Scientist: The target is a protein glutaminase domain-containing protein: MPEIGAIDPSELAFTEITNVFQRYISRQGNRIDPDGIACKQHAMHLLESLEKRTNVSRFAYGKVTKANPEGDNLKHKGGGVYNFHYFVIATIGEDRYVLDPYLANRIDIPIRYETYLETAYENPEAVIFSTPQIPQNSRRTILY

The starting nanobody, numbered sequentially rather than by an antibody scheme, is: EVQLVESGGGLVQAGGSLRLSCVASGIDIEDNIMAWYRQPPGNERDWVATITNEDTVLADSVKGRFTVSRDNAKNTLYLQMNSLEPEDTATYYCWDNDYKIWGQGTLVTVSS

The two are predicted to dock like this:
């Protein structure tokens, strides 16, 4: 009978990523600016920190943009109004999570990808995931 | 000579279906943000649907009835329209948001 407290690798990975994310947010203080330019930089710095401090090899950049190109801007619950927004996507097993530093005053943990839009935006119907315009710096898994 | 050309419009009874096509030439639409708009007679242009590499989204008025897709090998954007209503009567336009170009439109008329 297994009675030793074996930790689920996915729960451990989630905890490690959460700790790095929360430390990143704490170090930024008031430097998280709601304008769209800074979100790209924060996504890049956060991804770099995650790769340095965790063994999760499946990080990617994520982006959202306006669903209607002629329509409303993104009304982010962190307080900003954007034409687009960048963040980090972490893959743990088969699950994807969004790490969005601009929600830190509300949510400082990874958000499930499937619920991100409704969690992060006042107008989620105006928001669509799109291809980020940043080089991907994720580690590769090499299969032999 | 970049252009988008819509086709597939016509007259259809309420409850019917149509599939619109938007064929691109002179550009590659793969990875572009592409959209469908419609202009009802005598009214302003309305947004219908958007597609990116990552996802699709539809206006509330057509959710559950319309589907947007694309075939990169044919360089073609599609709009599948089911359960058509008279209020869907409009000229339908495709839009490439990366190149900022419109098609010429295809007329859809839904009779009651």
């Amino acid at each position: 009978m297994p009675e030793i407290g074996a930790i689920d690798p996915s729960e451990l990975a989630f905890t490690e990523i959460t700790n790095v994310f929360q430390r990143y947010i704490s170090r930024q203080g008031n430097r998280i600016d709601p304008d769209g330019i800074a979100c790209k930089q924060h996504a890049m710095h956060l991804l770099e920190s995650l790769e340095k401090r965790t063994n999760v090899s499946r990080f990617a950049y994520g982006k959202v943009t306006k669903a209607n190109p002629e329509g409303d801007n993104l009304k982010h619950k962190g307080g900003g109004v954007y034409n687009f927004h960048y963040f980090v996507i972490a893959t743990i097993g088969e699950d994807r999570y969004v790490l969005d530093p601009y929600l830190a005053n509300r949510i400082d943990i990874p958000i499930r990808y499937e619920t991100y839009l409704e969690t992060a935006y006042e107008n989620p119907e105006a928001v669509i995931f799109s291809t980020p315009q940043i080089p991907q710096n994720s580690r590769r898994t090499i299969l032999y | 000579e970049v252009q988008l050309v819509e086709s597939g419009g016509g007259l259809v009874q309420a409850g019917g279906s149509l599939r619109l096509s938007c064929v691109a030439s002179g550009i590659d639409i793969e990875d572009n943000i592409m959209a469908w708009y419609r202009q009802p007679p005598g009214n302003e242009r309305d947004w219908v649907a958007t597609i990116t590499n990552e996802d699709t989204v539809l206006a509330d008025s057509v959710k559950g009835r319309f589907t947007v897709s694309r075939d990169n090998a044919k360089n073609t954007l599609y709009l599948q329209m089911n359960s058509l209503e008279p209020e869907d009567t409009a000229t339908y336009y495709c839009w490439d948001n990366d190149y900022k170009i419109w098609g010429q439109g295809t007329l859809v008329t839904v009779s009651s």

Colleague: All the structures and binding outcomes here are computed predictions, and none comes from an experiment.

Scientist: Does I33V in the binder compromise binding relative to the starting design?

Colleague: No, it's a predicted improvement, and this mutant becomes the baseline. In CDR1, I33 rests against the target's T65, whereas the shorter valine only grazes T65 and S130. Lighter contact doesn't explain a gain by itself, though the site may prefer a compact side chain.

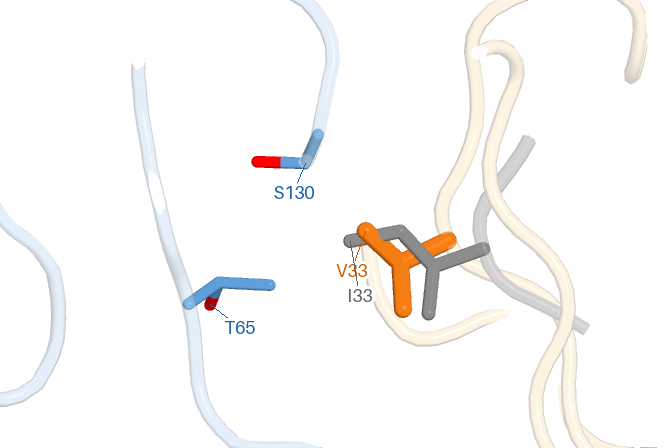
I33V beside target T65 and S130, with the old side chain in gray, the new one in orange and target residues in blue. These views use one predicted model apiece and draw its polar contacts as dashes; the description keeps to bonds found in a majority of the models.

Scientist: Give me a call on T52I: keep, cut, or indifferent?

Colleague: Cut; predicted binding is far worse. T52 in CDR2 lies against the target's strand residues I128, F129 and S130, and hydrogen-bonds to the F129 backbone. The mutant has no reliable bound pose, so I can only infer that a larger, wholly nonpolar side chain fits poorly this close to the strand.

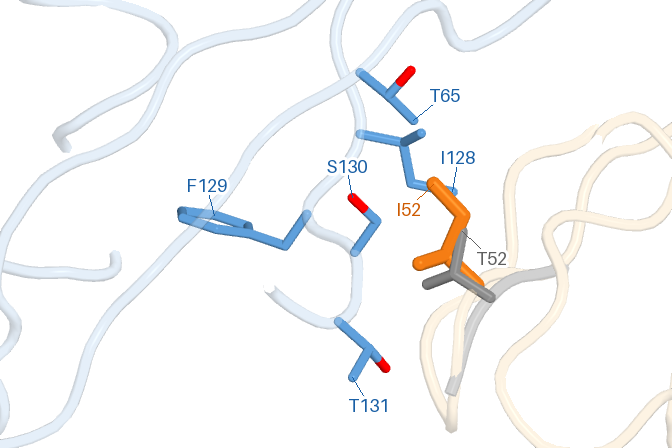
T52I overlaid on the baseline pose, near target I128, F129 and S130.

Scientist: Describe the binding consequence of T52Q+D55V+N97F.

Colleague: Decline, and the predicted drop is large. In the baseline, T52 bonds to the target strand, D55 in CDR2 leans on target I128, and N97 in CDR3 meets target P69. The mutant can't be placed with confidence. Replacing T52 is a plausible cause, but the three changes can't be separated.

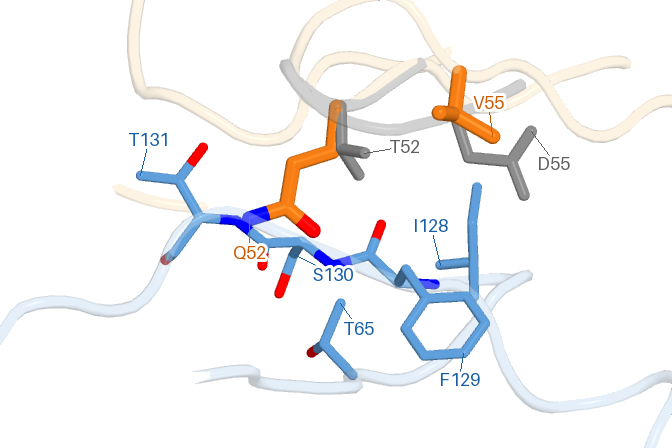
T52Q+D55V overlaid on the baseline pose, near target I128, F129 and S130.

Scientist: Does E54I+D55E+V57I compromise binding relative to the baseline?

Colleague: No, modelled binding improves, and all three CDR2 changes carry forward. I54 keeps the glutamate's contacts with target F129 and S130 and adds Y144. E55 still touches target I128, but also reaches F129 and hydrogen-bonds to its backbone. I57 sits against target A67 and I128, as the valine does.

Scientist: Which change is responsible?

Colleague: This mutant doesn't isolate one. A hydrophobic residue at 54 may suit the aromatic neighbours, and the extra methylene at 55 may supply the reach for the new bond.

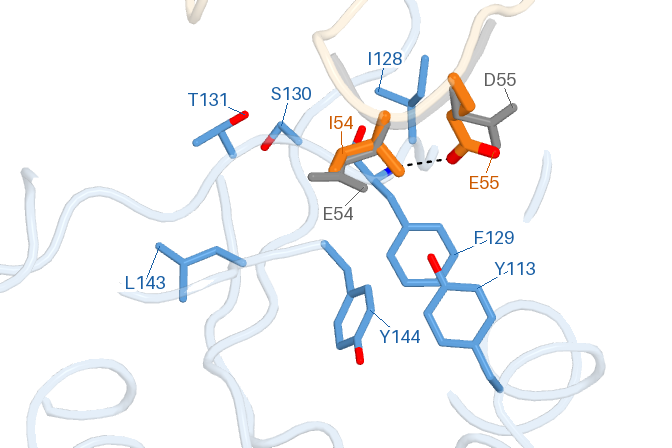
E54I+D55E with target residues including I128, F129, S130 and Y144.

Scientist: What's your call on N53Y+I54F+N97S: keep, cut, or indifferent?

Colleague: Cut; binding is expected to worsen sharply. In the baseline, N53 in CDR2 brushes target T131, I54 nestles against F129, S130 and Y144, and N97 contacts P69. No dependable pose emerges for the mutant. Adjacent aromatic rings might crowd CDR2, or serine might be too short for P69, but both are conjecture.

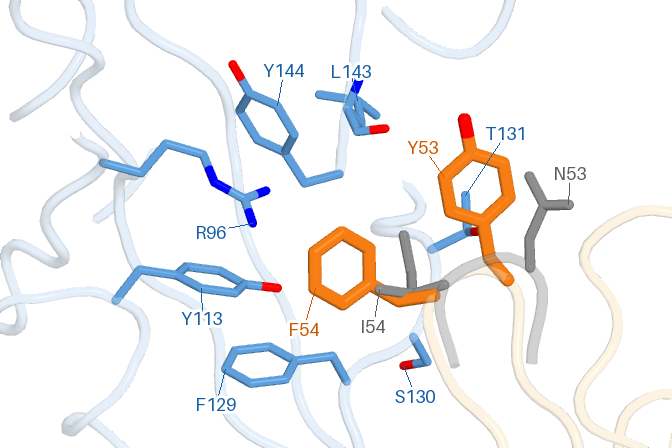
N53Y+I54F overlaid on the baseline pose, near target F129, S130, T131 and Y144.

Scientist: A verdict on the binding consequence of N53V?

Colleague: Decline, a steep one in the prediction, leaving no trustworthy pose. N53 makes only glancing contact with target T131, so its contacts don't explain this. Asparagine can adopt turn conformations that beta-branched valine resists, so it may help shape CDR2. That would also fit the mutant containing N53Y.

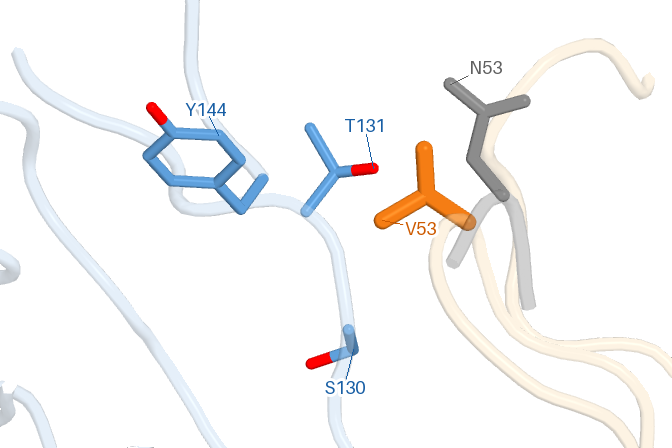
N53V overlaid on the baseline pose, near target S130, T131 and Y144.

Scientist: Does D98Y compromise binding?

Colleague: Yes, it's predicted to compromise it severely. D98 in CDR3 hydrogen-bonds to Q133 in a target loop, and with tyrosine the binder's placement becomes uncertain. A short carboxylate is a natural partner for the glutamine amide, but the harm could come from the ring's bulk or the lost charge as well as from disturbing that bond.

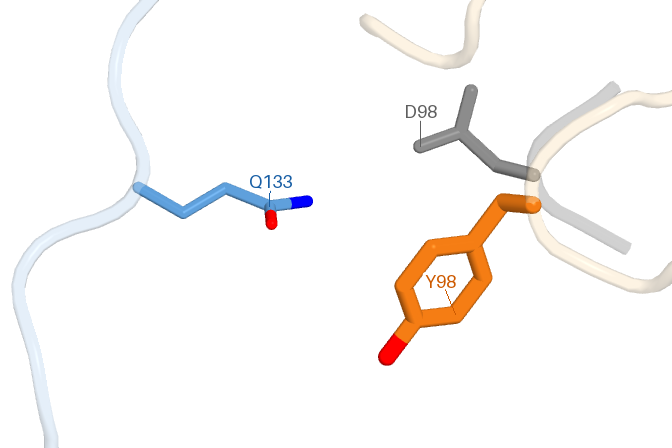
D98Y shown with target Q133.

Scientist: Keep, cut, or indifferent on V33W?

Colleague: Cut; computed binding is much worse. Where valine skims target T65 and S130, tryptophan presses against T65, K66 and P69, and elsewhere the binder's D98 loses its bond to target Q133. My inference is that accommodating the large ring shifts the rest of the interface, at a cost the new contacts don't repay.

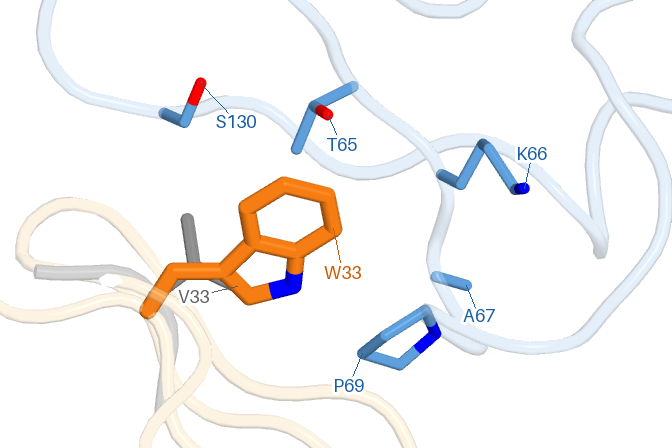
V33W with target T65, K66, A67, P69 and S130.

Scientist: What's the binding consequence of D31E?

Colleague: None; the prediction is about level, so the baseline keeps D31. Either acid at this CDR1 position just brushes T131 in a target loop. Lengthening the side chain while keeping its charge appears to offer the target nothing new.

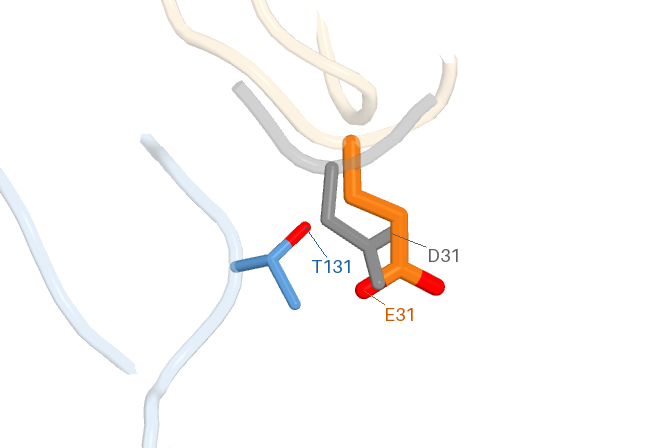
D31E beside target T131.

Scientist: Does I57T compromise binding relative to the baseline?

Colleague: No, it roughly matches it in the prediction, and I57 stays. Threonine contacts target A67 and I128 just as isoleucine does, which suggests this position needn't be wholly hydrophobic. The bond from binder D98 to target Q133 also disappears here without evident cost, so its loss alone probably doesn't explain D98Y or V33W.

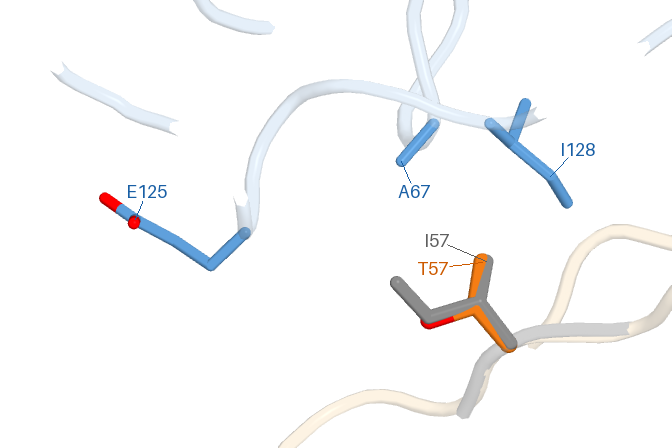
I57T with target A67, E125 and I128.

Scientist: Give me a call on T52V: keep, cut, or indifferent?

Colleague: Cut; predicted binding falls a long way, and there's no convincing pose. Valine is nearly threonine's shape, with a methyl in place of the hydroxyl, so size alone is an unlikely explanation. T52 lies along target I128 to S130 and bonds to the F129 backbone, and I infer that its hydroxyl is what suits that spot. The same reasoning covers T52I.

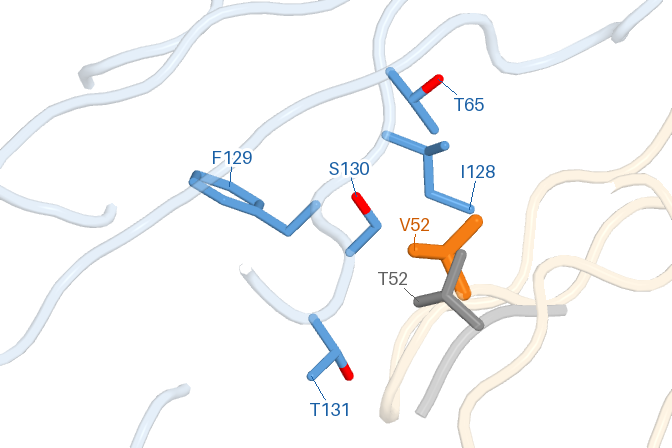
T52V overlaid on the baseline pose, near target I128, F129 and S130.

Scientist: Sum up the effect of T52V+E55D+D98E on binding.

Colleague: Decline, predicted to be large, with no reliable placement. The changes touch the residues bonding to the target's F129 backbone, T52 and E55, and the one bonding to Q133, D98. T52V alone already causes a large drop, so this says little about shortening the acid at 55 or lengthening it at 98.

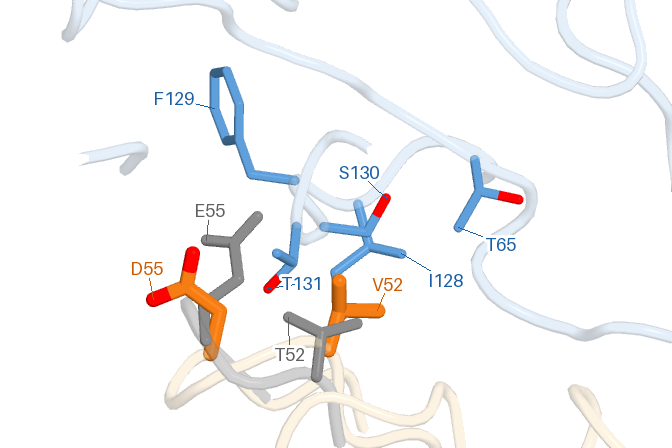
T52V+E55D overlaid on the baseline pose, near target I128, F129 and S130.

Scientist: Does D31F compromise binding?

Colleague: No, it's a computed improvement, and F31 joins the baseline. Aspartate hardly reaches target T131, while the phenyl ring settles against it. A broad nonpolar face can plausibly cover the threonine's methyl group, which would explain why the ring helps where a longer acid doesn't.

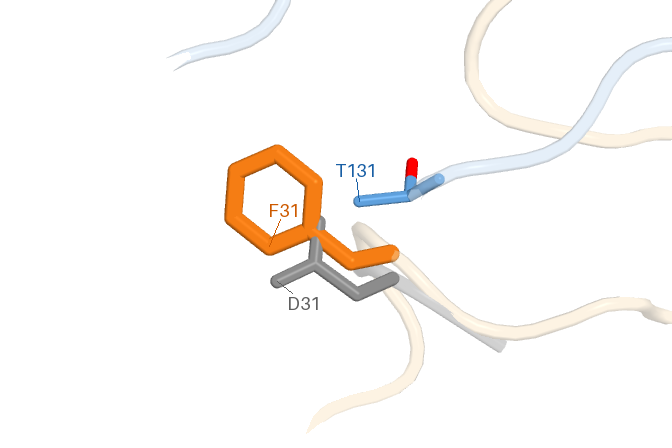
D31F beside target T131.

Scientist: And I54M: keep, cut, or indifferent?

Colleague: Cut; modelled binding worsens. Both the current baseline's isoleucine and the methionine lie against target F129 and S130, so the contacts don't account for the difference. Perhaps the branched, stiffer isoleucine fills that space with less loss of flexibility.

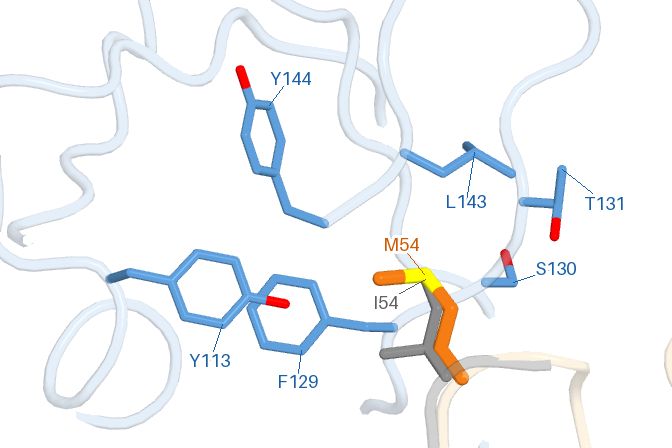
I54M with target residues including F129, S130 and Y144.

Scientist: Describe the binding consequence of I57K.

Colleague: Improvement, as predicted by the model, so K57 enters the baseline. Lysine preserves isoleucine's contacts with target A67 and I128 and adds hydrogen bonds to the backbone of P124 and V127. Its hydrocarbon stem seems to do the packing, while its amine reaches carbonyls where a target helix gives way to the strand. Isoleucine has no such donor, and threonine is probably too short.

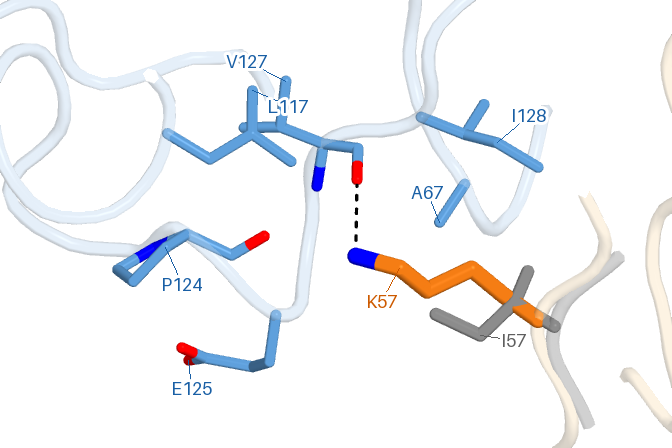
I57K with target residues including A67, P124, V127 and I128.

Scientist: Does V33R compromise binding relative to that baseline?

Colleague: Yes, it's predicted to compromise it, so V33 stays. In place of valine's light touch on target T65 and S130, arginine lies against T65 and P69 and hydrogen-bonds to T65 and the K66 backbone. However, the binder's T52 loses its packing against target F129. As with tryptophan, a big residue here seems to gain local contacts by disturbing others.

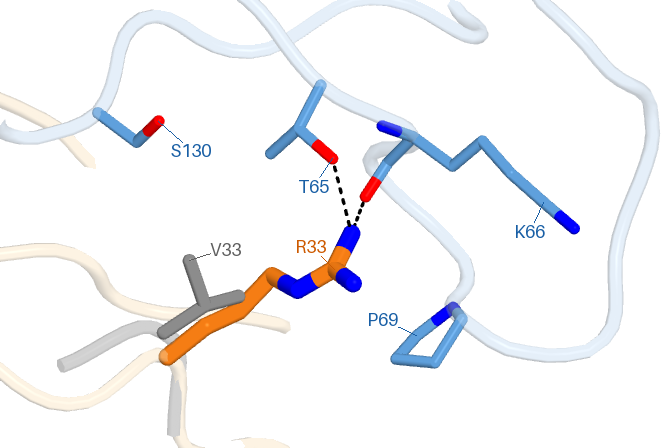
V33R with target T65, K66, P69 and S130.

Scientist: Which design comes out best overall?

Colleague: The one carrying D31F+I33V+E54I+D55E+V57K relative to the start. It's predicted to bind far better than the starting design, and its interface is modelled with confidence. Its sequence is: EVQLVESGGGLVQAGGSLRLSCVASGIDIEFNVMAWYRQPPGNERDWVATITNIETKLADSVKGRFTVSRDNAKNTLYLQMNSLEPEDTATYYCWDNDYKIWGQGTLVTVSS

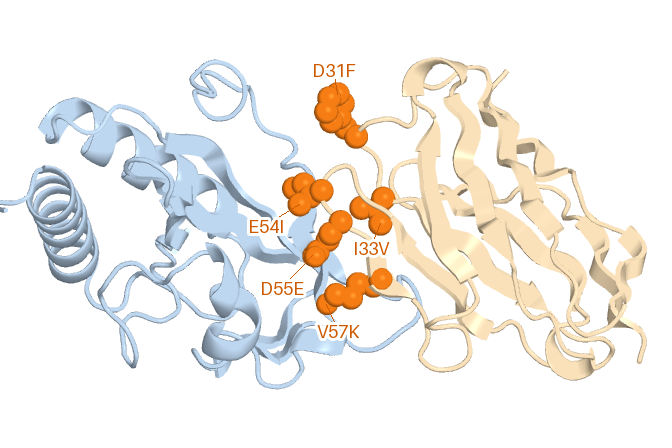
The whole final complex, with the target in pale blue, the binder in pale orange and the side chains that differ from the start as orange spheres.

Scientist: So what does this target want from a binder?

Colleague: The predictions favor a CDR2 fitted closely to the target strand from V127 to S130. That means a small hydroxyl-bearing threonine at 52, asparagine retained at 53, and a lysine at 57 that both packs and reaches the backbone. They also favor branched, hydrophobic I54 with E55 bonding to the F129 backbone, although those two arrive together and their separate shares are unknown.

The target loop from A67 to E70 is the other anchor. Binder Y37 hydrogen-bonds to N68 and the E70 backbone, R45 forms a salt bridge with E70, W47 covers A67 and N68, and T50 bonds to the A67 backbone. Binder A35, W95 and N97 gather around target P69. None of these is changed on its own, so their importance is inferred from contacts. In CDR1, the predictions favor an aromatic ring at 31 against target T131 and a compact valine at 33.

They disfavor nonpolar replacements at 52, valine at 53, methionine at 54, tyrosine at 98, and bulky residues at 33, even ones that make new contacts with the target.